# Fitting a helical minibinder to the loops of a methyltransferase

How does a small bundle of helices hold on to a surface made mostly of loops? This site, on a class I SAM-dependent methyltransferase from Chitinophaga, mixes aromatic rings, charged side chains and backbone groups, each with its own demands on a partner. All structures and binding effects here are computed by a model, not measured.

Target: MTAEEALRLIRLPHPASTEPQTWADLGAGQGLFSQALLRQLPANSQVYAVDRDTTPPKSPGIVPQIMNFVTEEWPFPPLNGILMANSLHFVQDQHAFLRRAAKHLLPGGILLFVEYDTDTPNPWVPFPLSFSTLQALLRDLGLHPLQKIHTMPSKFGRAQLYSAWHEYARQ

Starting binder: QEEFRDYEDFRRFLRKHFGGNAPRLMEMMDYLAKNSSSLTPEEIELMREFMFDWLVMNGNADPEEVLYFVDEFFDFFFGR

This is the structural model for those sequences.
Amino acid sequence: MTAEEALRLIRLPHPASTEPQTWADLGAGQGLFSQALLRQLPANSQVYAVDRDTTPPKSPGIVPQIMNFVTEEWPFPPLNGILMANSLHFVQDQHAFLRRAAKHLLPGGILLFVEYDTDTPNPWVPFPLSFSTLQALLRDLGLHPLQKIHTMPSKFGRAQLYSAWHEYARQ
Amino acid sequence: QEEFRDYEDFRRFLRKHFGGNAPRLMEMMDYLAKNSSSLTPEEIELMREFMFDWLVMNGNADPEEVLYFVDEFFDFFFGR
């Protein structure tokens, strides 16, 4: 996936805020989506690039964070958004995780996801979330609606990626 | 280009070259070693796609290197 494809996949339909944003990219890997996210944020925004195993290259606005985001206390300030690109499907108790994660969002904060549109598990995608499954999960948490942004075929066309977002409102 | 004589050579290579990602790759090796004869061609191709995507998004290598490695990884279990 190219940087331009990643940006297109996660480009939010919102007008850009003028206020600096603080986001966490949970499962950032080498930072492809962290960089794509930062490109759409206002100047002086920050992205915590969180990964248990991999550190992205150092760059302005990217704050590498080596940790297990499922099991460890989060050291971040309150967040304007949380990105999970191909990382939520590794979390077994997704309901409990998302409930806890949402408490770190400021009012109007965003949950942003990239996942495979399938419910068939395999060793690489142990806890898959089709769009309808993720939508139902968020509805059960009171985090609805989930809105699809884009879809993209996998490299060899045997699977579909989707991106989707939710704006956290004060309840 | 690495040629893997046996399972332990492959595991040593993974530990040496993939760092913190090696445990995940070794889990996949263990799964394939246990289940290769029961997988359908369709299941194998989906696993190749997911592994490719995972390594591109979370790994340290460019897509051409990833494609080569995925081919070698699956050739180890399924032959030529």
């Amino acid at each position: 996936m190219t940087a331009e494809e990643a940006l297109r996949l996660i480009r939010l339909p919102h007008p850009a805020s003028t206020e600096p944003q603080t986001w966490a990219d949970l499962g950032a890997g080498q930072g492809l989506f962290s960089q794509a996210l930062l490109r759409q944020l206002p100047a002086n925004s920050q992205v915590y690039a969180v990964d248990r195993d991999t550190t992205p290259p150092k760059s302005p606005g990217i704050v590498p964070q080596i940790m297990n985001f499922v099991t460890e206390e989060w050291p971040f300030p309150p967040l304007n958004g949380i990105l999970m690109a191909n990382s939520l499907h590794f979390v077994q108790d997704q309901h409990a995780f998302l409930r806890r994660a949402a408490k770190h969002l400021l009012p109007g904060g965003i949950l942003l996801f990239v996942e495979y549109d399938t419910d068939t598990p395999n060793p690489w995608v142990p806890f898959p979330l089709s769009f309808s499954t993720l939508q139902a999960l968020l509805r059960d948490l009171g985090l609805h609606p989930l809105q699809k942004i884009h879809t993209m075929p996998s490299k060899f066309g045997r699977a579909q990626l989707y991106s989707a977002w939710h704006e956290y409102a004060r309840q | 280009q690495e040629e893997f004589r046996d399972y332990e050579d492959f595991r040593r290579f993974l530990r040496k070259h993939f760092g913190g990602n090696a445990p995940r790759l070794m889990e996949m090796m263990d799964y394939l070693a246990k289940n290769s004869s029961s997988l359908t061609p369709e299941e194998i191709e989906l696993m190749r796609e997911f592994m490719f995507d995972w390594l591109v998004m979370n790994g340290n290598a460019d897509p051409e290197e990833v494609l080569y490695f995925v081919d070698e990884f699956f050739d180890f279990f399924f032959g030529r």

Each design makes substitutions in the template, the best binder so far, and is compared with it.

## 1. F50V and L67E

Together, F50V and L67E are predicted to strengthen binding. On helix 3, the smaller valine still meets the target's Y116, W124 and V125, but gives up N122 and A159. On helix 4, glutamate keeps leucine's contact with target F156 and adds a salt bridge to K155. Either could account for the gain, and both enter the template.

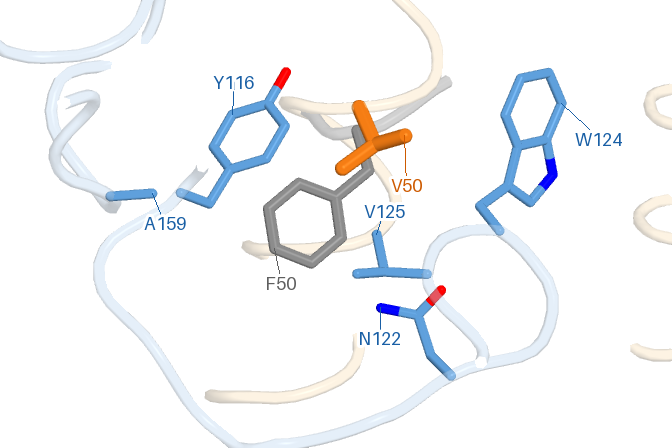
F50V beside target Y116, N122, W124, V125 and A159, with the old side chain gray, the new one orange and the target's residues blue. These views use one predicted model apiece and draw its polar contacts as dashes; the discussion ignores those that don't recur across predictions.

## 2. L32F

With L32F, predicted affinity decreases sharply, and the model cannot place the binder reliably. This helix 2 leucine has no stable contact with the target, so lost contacts offer no explanation. The ring may disturb the binder's own packing.

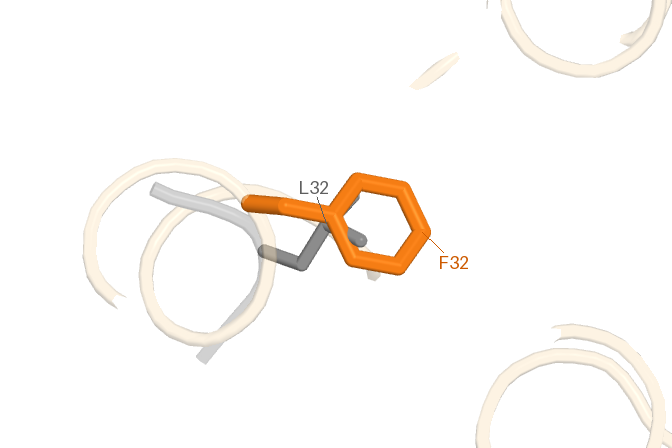
L32F laid onto the template's pose, with no target residue close enough to draw.

## 3. N21A and E43Q

N21A with E43Q comes out ahead in the prediction. On helix 3, glutamate only grazes target T120 and P121, whereas glutamine, whose amide can donate a hydrogen bond, makes one to the P121 backbone. Position 21 goes from no lasting contact to brushing target D53 and T54, and binder R24 gains a salt bridge to that aspartate. Both substitutions stay.

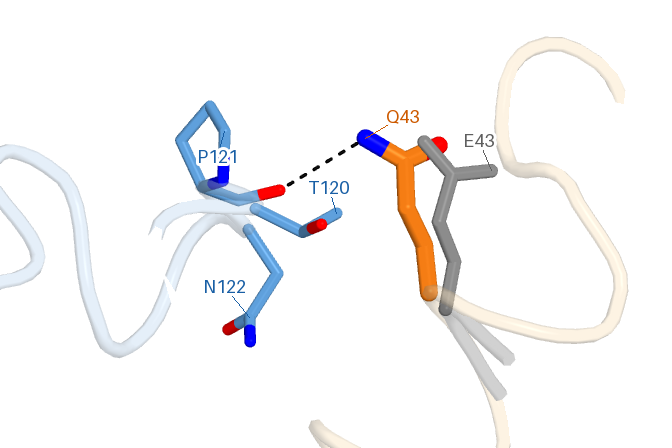
E43Q beside target T120, P121 and N122.

## 4. Y31T

The Y31T design is a better predicted binder and becomes the template. Tyrosine on helix 2 rests against target P123, while threonine just skims P123 and W124. Binder M28 gains a hydrogen bond to W124 involving backbone, so removing the ring may let the helix settle more favorably.

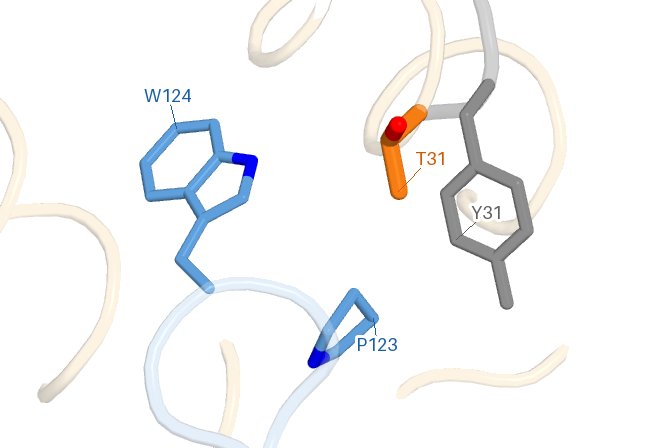
Y31T near target P123 and W124.

## 5. L39M, E45I and M51P

Combining L39M, E45I and M51P is predicted to weaken binding greatly. No reliable complex emerges. In the template, these residues touch target P123, R158 and W124, respectively. Isoleucine cannot keep glutamate's salt bridge, and proline probably disrupts helix 3, but the effects cannot be separated.

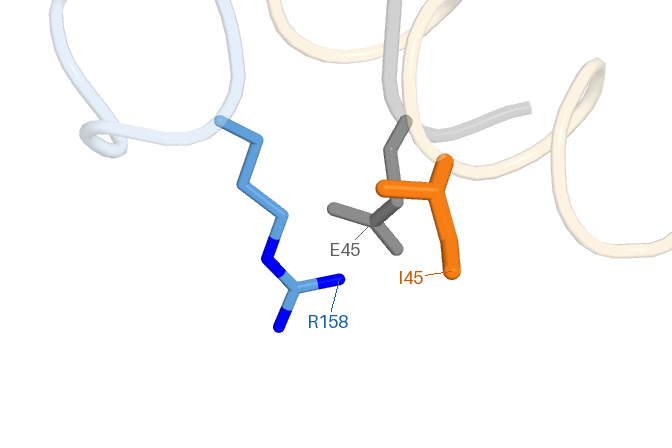
E45I and target R158.

## 6. E42N and Q43L

E42N plus Q43L falls far behind in the prediction. The shorter asparagine loses glutamate's hydrogen bond to target T120, and leucine has no polar group to offer the target's P121 backbone. These two links from helix 3 likely help position the binder.

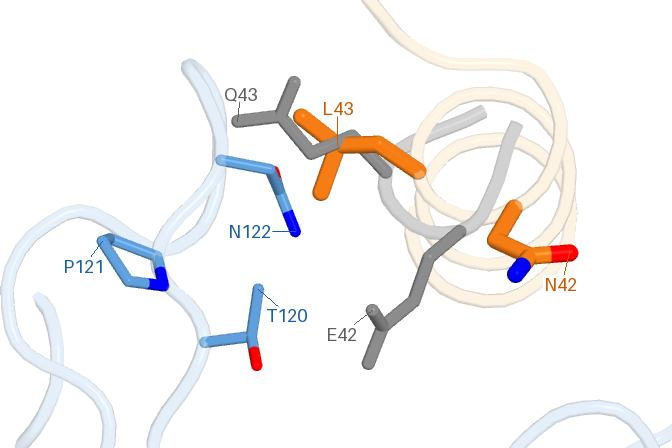
Q43L and E42N by target T120, P121 and N122.

## 7. L32Y, M57T and F74Y

Predicted affinity decreases steeply with L32Y, M57T and F74Y. The binding mode becomes uncertain. In the template, binder L32 and F74 both lie against target W124, and M57 meets target F33 and Q30. A ring at position 32 is again a suspect, though here it has company.

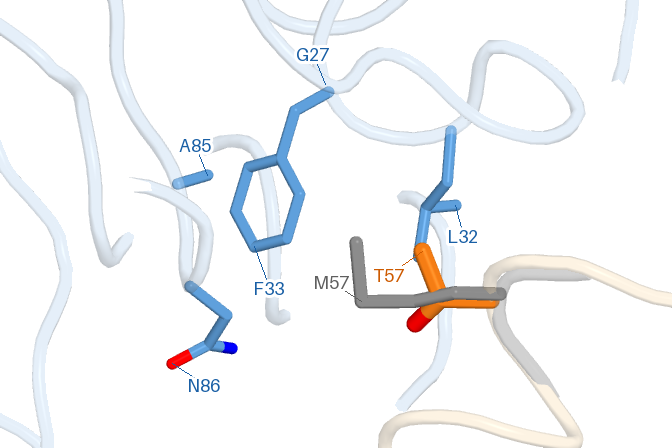
M57T with target G27, L32, F33, A85 and N86.

## 8. R24W and E49Y

R24W and E49Y make a much poorer predicted binder. The model finds no convincing placement. Tryptophan cannot replace arginine's salt bridges to target D51 and D53. Nor is tyrosine likely to mimic the glutamate, which hydrogen bonds to target S154 and the backbone from K155 to R158.

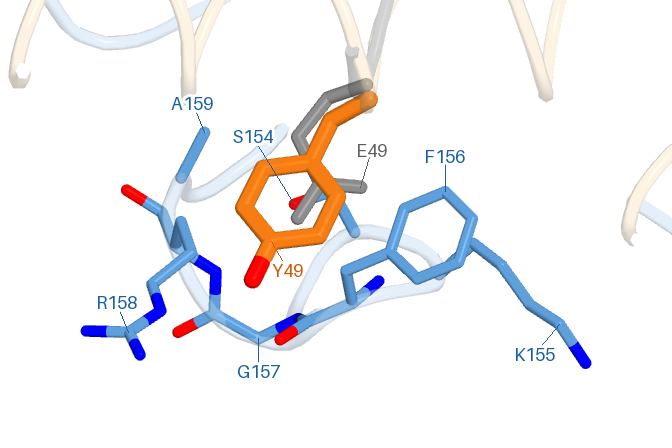
E49Y laid onto the template's pose, beside target S154 through A159.

## 9. V50Y

On its own, V50Y is predicted to weaken binding substantially. Tyrosine reaches target N122 and A159 as well as valine's partners, much as the original phenylalanine did. Yet binder M28 loses its hydrogen bond to target W124, and A21 and R24 lose packing. A large ring here may push helix 2 out of place: touching more residues need not mean fitting better.

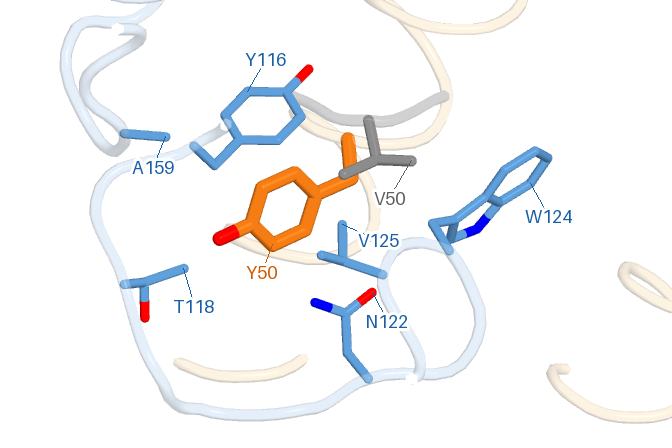
V50Y among target Y116, T118, N122, W124, V125 and A159.

## 10. M57K and F74L

M57K and F74L leave predicted affinity about the same. Lysine trades methionine's packing on target F33 for hydrogen bonds to the G27 and A85 backbone, while leucine loses phenylalanine's contact with target W124. Gains and losses may cancel, and the template stands.

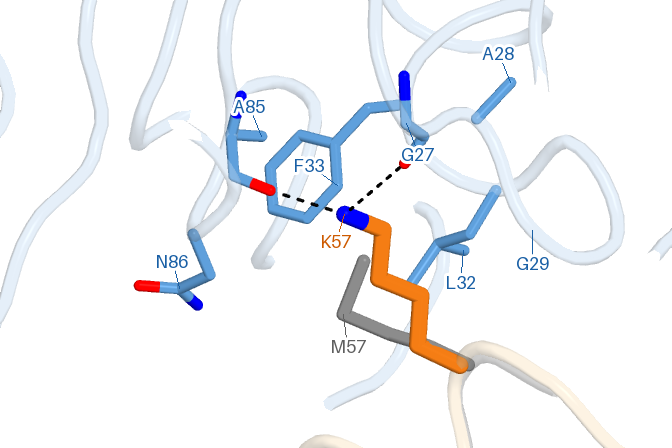
M57K near target G27, A28, G29, L32, F33, A85 and N86.

## 11. Q43K, E45D and V50M

The trio Q43K, E45D and V50M comes out well behind in the prediction. Aspartate preserves the salt bridge to target R158. However, lysine loses glutamine's hydrogen bond to target P121, and methionine loses valine's contact with W124, making those two the likelier causes.

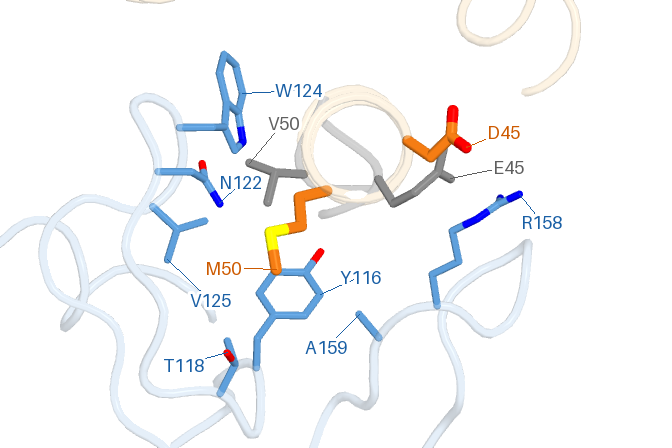
V50M and E45D with target Y116, T118, N122, W124, V125, R158 and A159.

## 12. L46V and M47F

Pairing L46V with M47F gives a far poorer predicted binder. The binder shifts on the target. Position 46 moves from target Y116 to R158, and phenylalanine keeps methionine's contacts with target N122 and P123 but misses W124. A flexible chain may follow this loop better than a rigid ring.

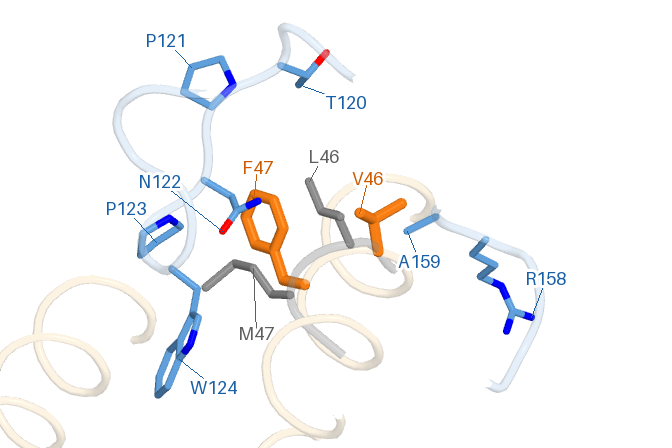
M47F and L46V beside target T120 through W124, R158 and A159.

## 13. L39A and E45M

L39A and E45M are predicted to weaken binding markedly. Alanine, in the loop before helix 3, no longer reaches target P123. Uncharged methionine only grazes target R158, where glutamate makes a salt bridge. Either loss could matter.

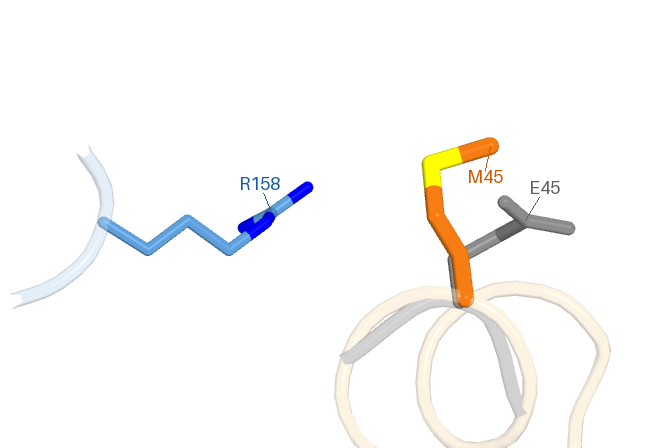
E45M near target R158, with the old binder laid onto the new pose.

## 14. E45R, L46S and E67R

With E45R, L46S and E67R, predicted affinity decreases a great deal. The charge reversals remove the salt bridges to target R158 and K155, and put binder R67 close to the positive K155. Serine also drops leucine's packing on target Y116. This basic loop probably favors acidic partners.

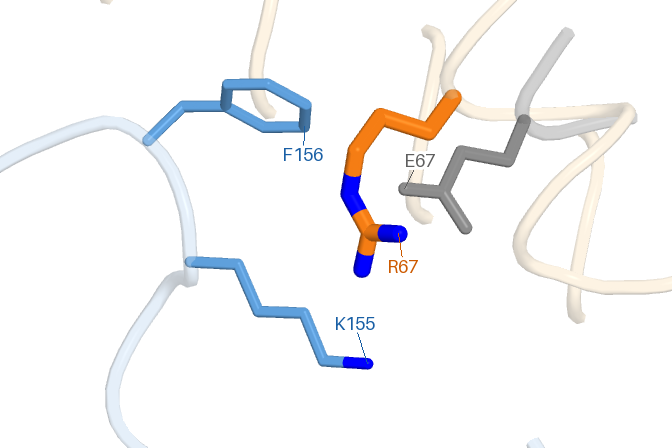
E67R beside target K155 and F156.

## 15. L46Q, E49V and V56A

The prediction hardly moves for L46Q, E49V and V56A. Valine at 49 still touches target S154 and F156 but forfeits glutamate's hydrogen bonds. Glutamine leaves target Y116 and hydrogen bonds to T118, perhaps compensating. Position 56 grazes target M1 either way. None is carried forward.

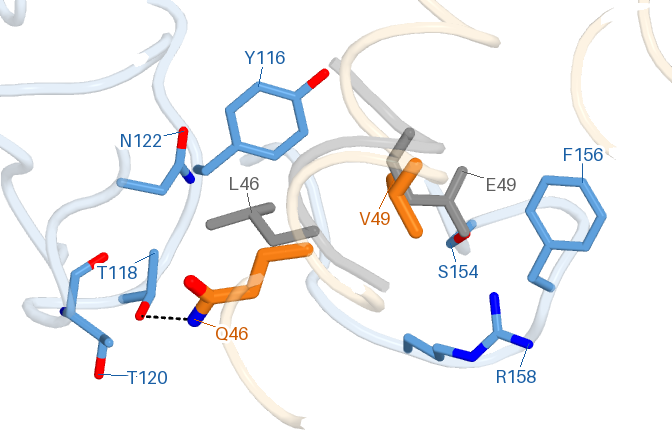
E49V and L46Q with target Y116, T118, T120, N122, S154, F156 and R158.

## 16. N35H, L46Q and E49D

Predicted affinity increases with N35H, L46Q and E49D. Histidine on helix 2 adds packing on target P123, and glutamine again hydrogen bonds to target T118. Aspartate extends glutamate's backbone hydrogen bonds to span target K155 through A159, suggesting that a short carboxylate nests well among the loop's NH groups. All three join the template and share the credit.

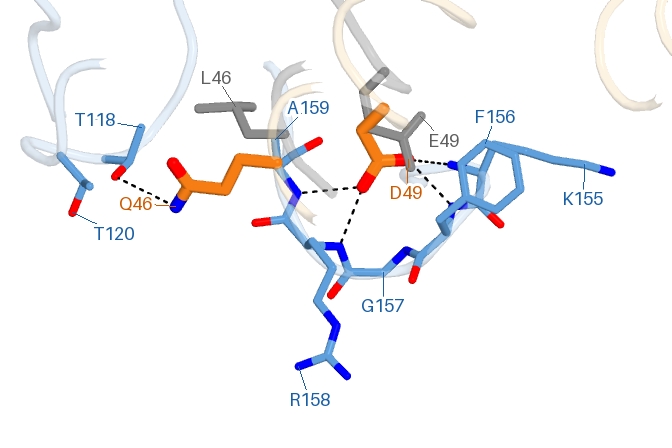
E49D and L46Q beside target T118, T120 and K155 through A159.

## 17. H17E, D71N and F77V

H17E, D71N and F77V together yield a better predicted binder and are kept. On helix 4, neutral asparagine lies against target F156, which aspartate only brushes. Positions 17 and 77 make no lasting target contact before or after, so any contribution from them is presumably indirect.

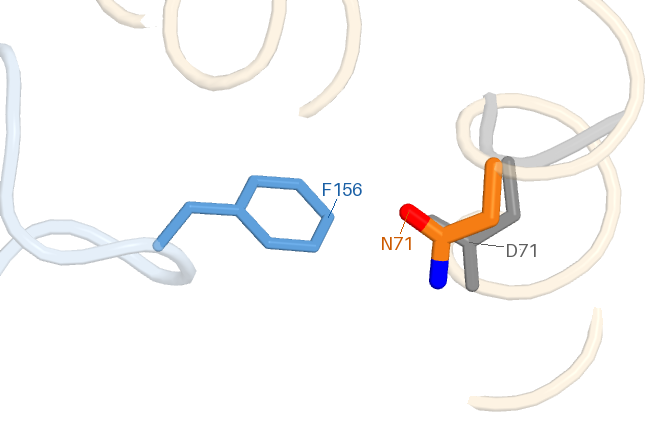
D71N next to target F156.

## What this target favors

Design 17 is the best overall. It is a far better predicted binder than the start, with a confidently modelled interface.

Final binder: QEEFRDYEDFRRFLRKEFGGAAPRLMEMMDTLAKHSSSLTPEQIEQMRDVMFDWLVMNGNADPEEVEYFVNEFFDFVFGR

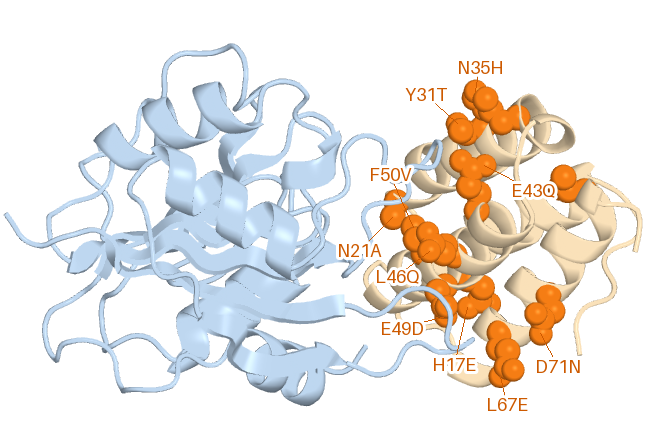
The final complex, with the target pale blue, the binder pale orange and side chains that differ from the start as orange spheres.

The predictions favor a binder that holds two target loops, chiefly through helix 3. Around the target's P123 and W124, they favor close packing from binder M28, L32, H35, L39, M47 and M51, with compact side chains at 31 and 50. Binder E42, Q43 and Q46 supply hydrogen bonds to target T120, P121 and T118.

At the target's S154 to A159 loop, the preferred design uses aspartate at 49 for the backbone, acids at 45 and 67 facing R158 and K155, and binder F52, V70 and N71 against F156. The acid at 49 is not indispensable, since one design with valine there holds level.

The predictions argue most directly against phenylalanine at 32 and tyrosine at 50, each tested alone. Evidence from combined substitutions also cautions against proline in helix 3, a ring at 47, losing the hydrogen bonds at 42 and 43, and positive charges facing the basic loop.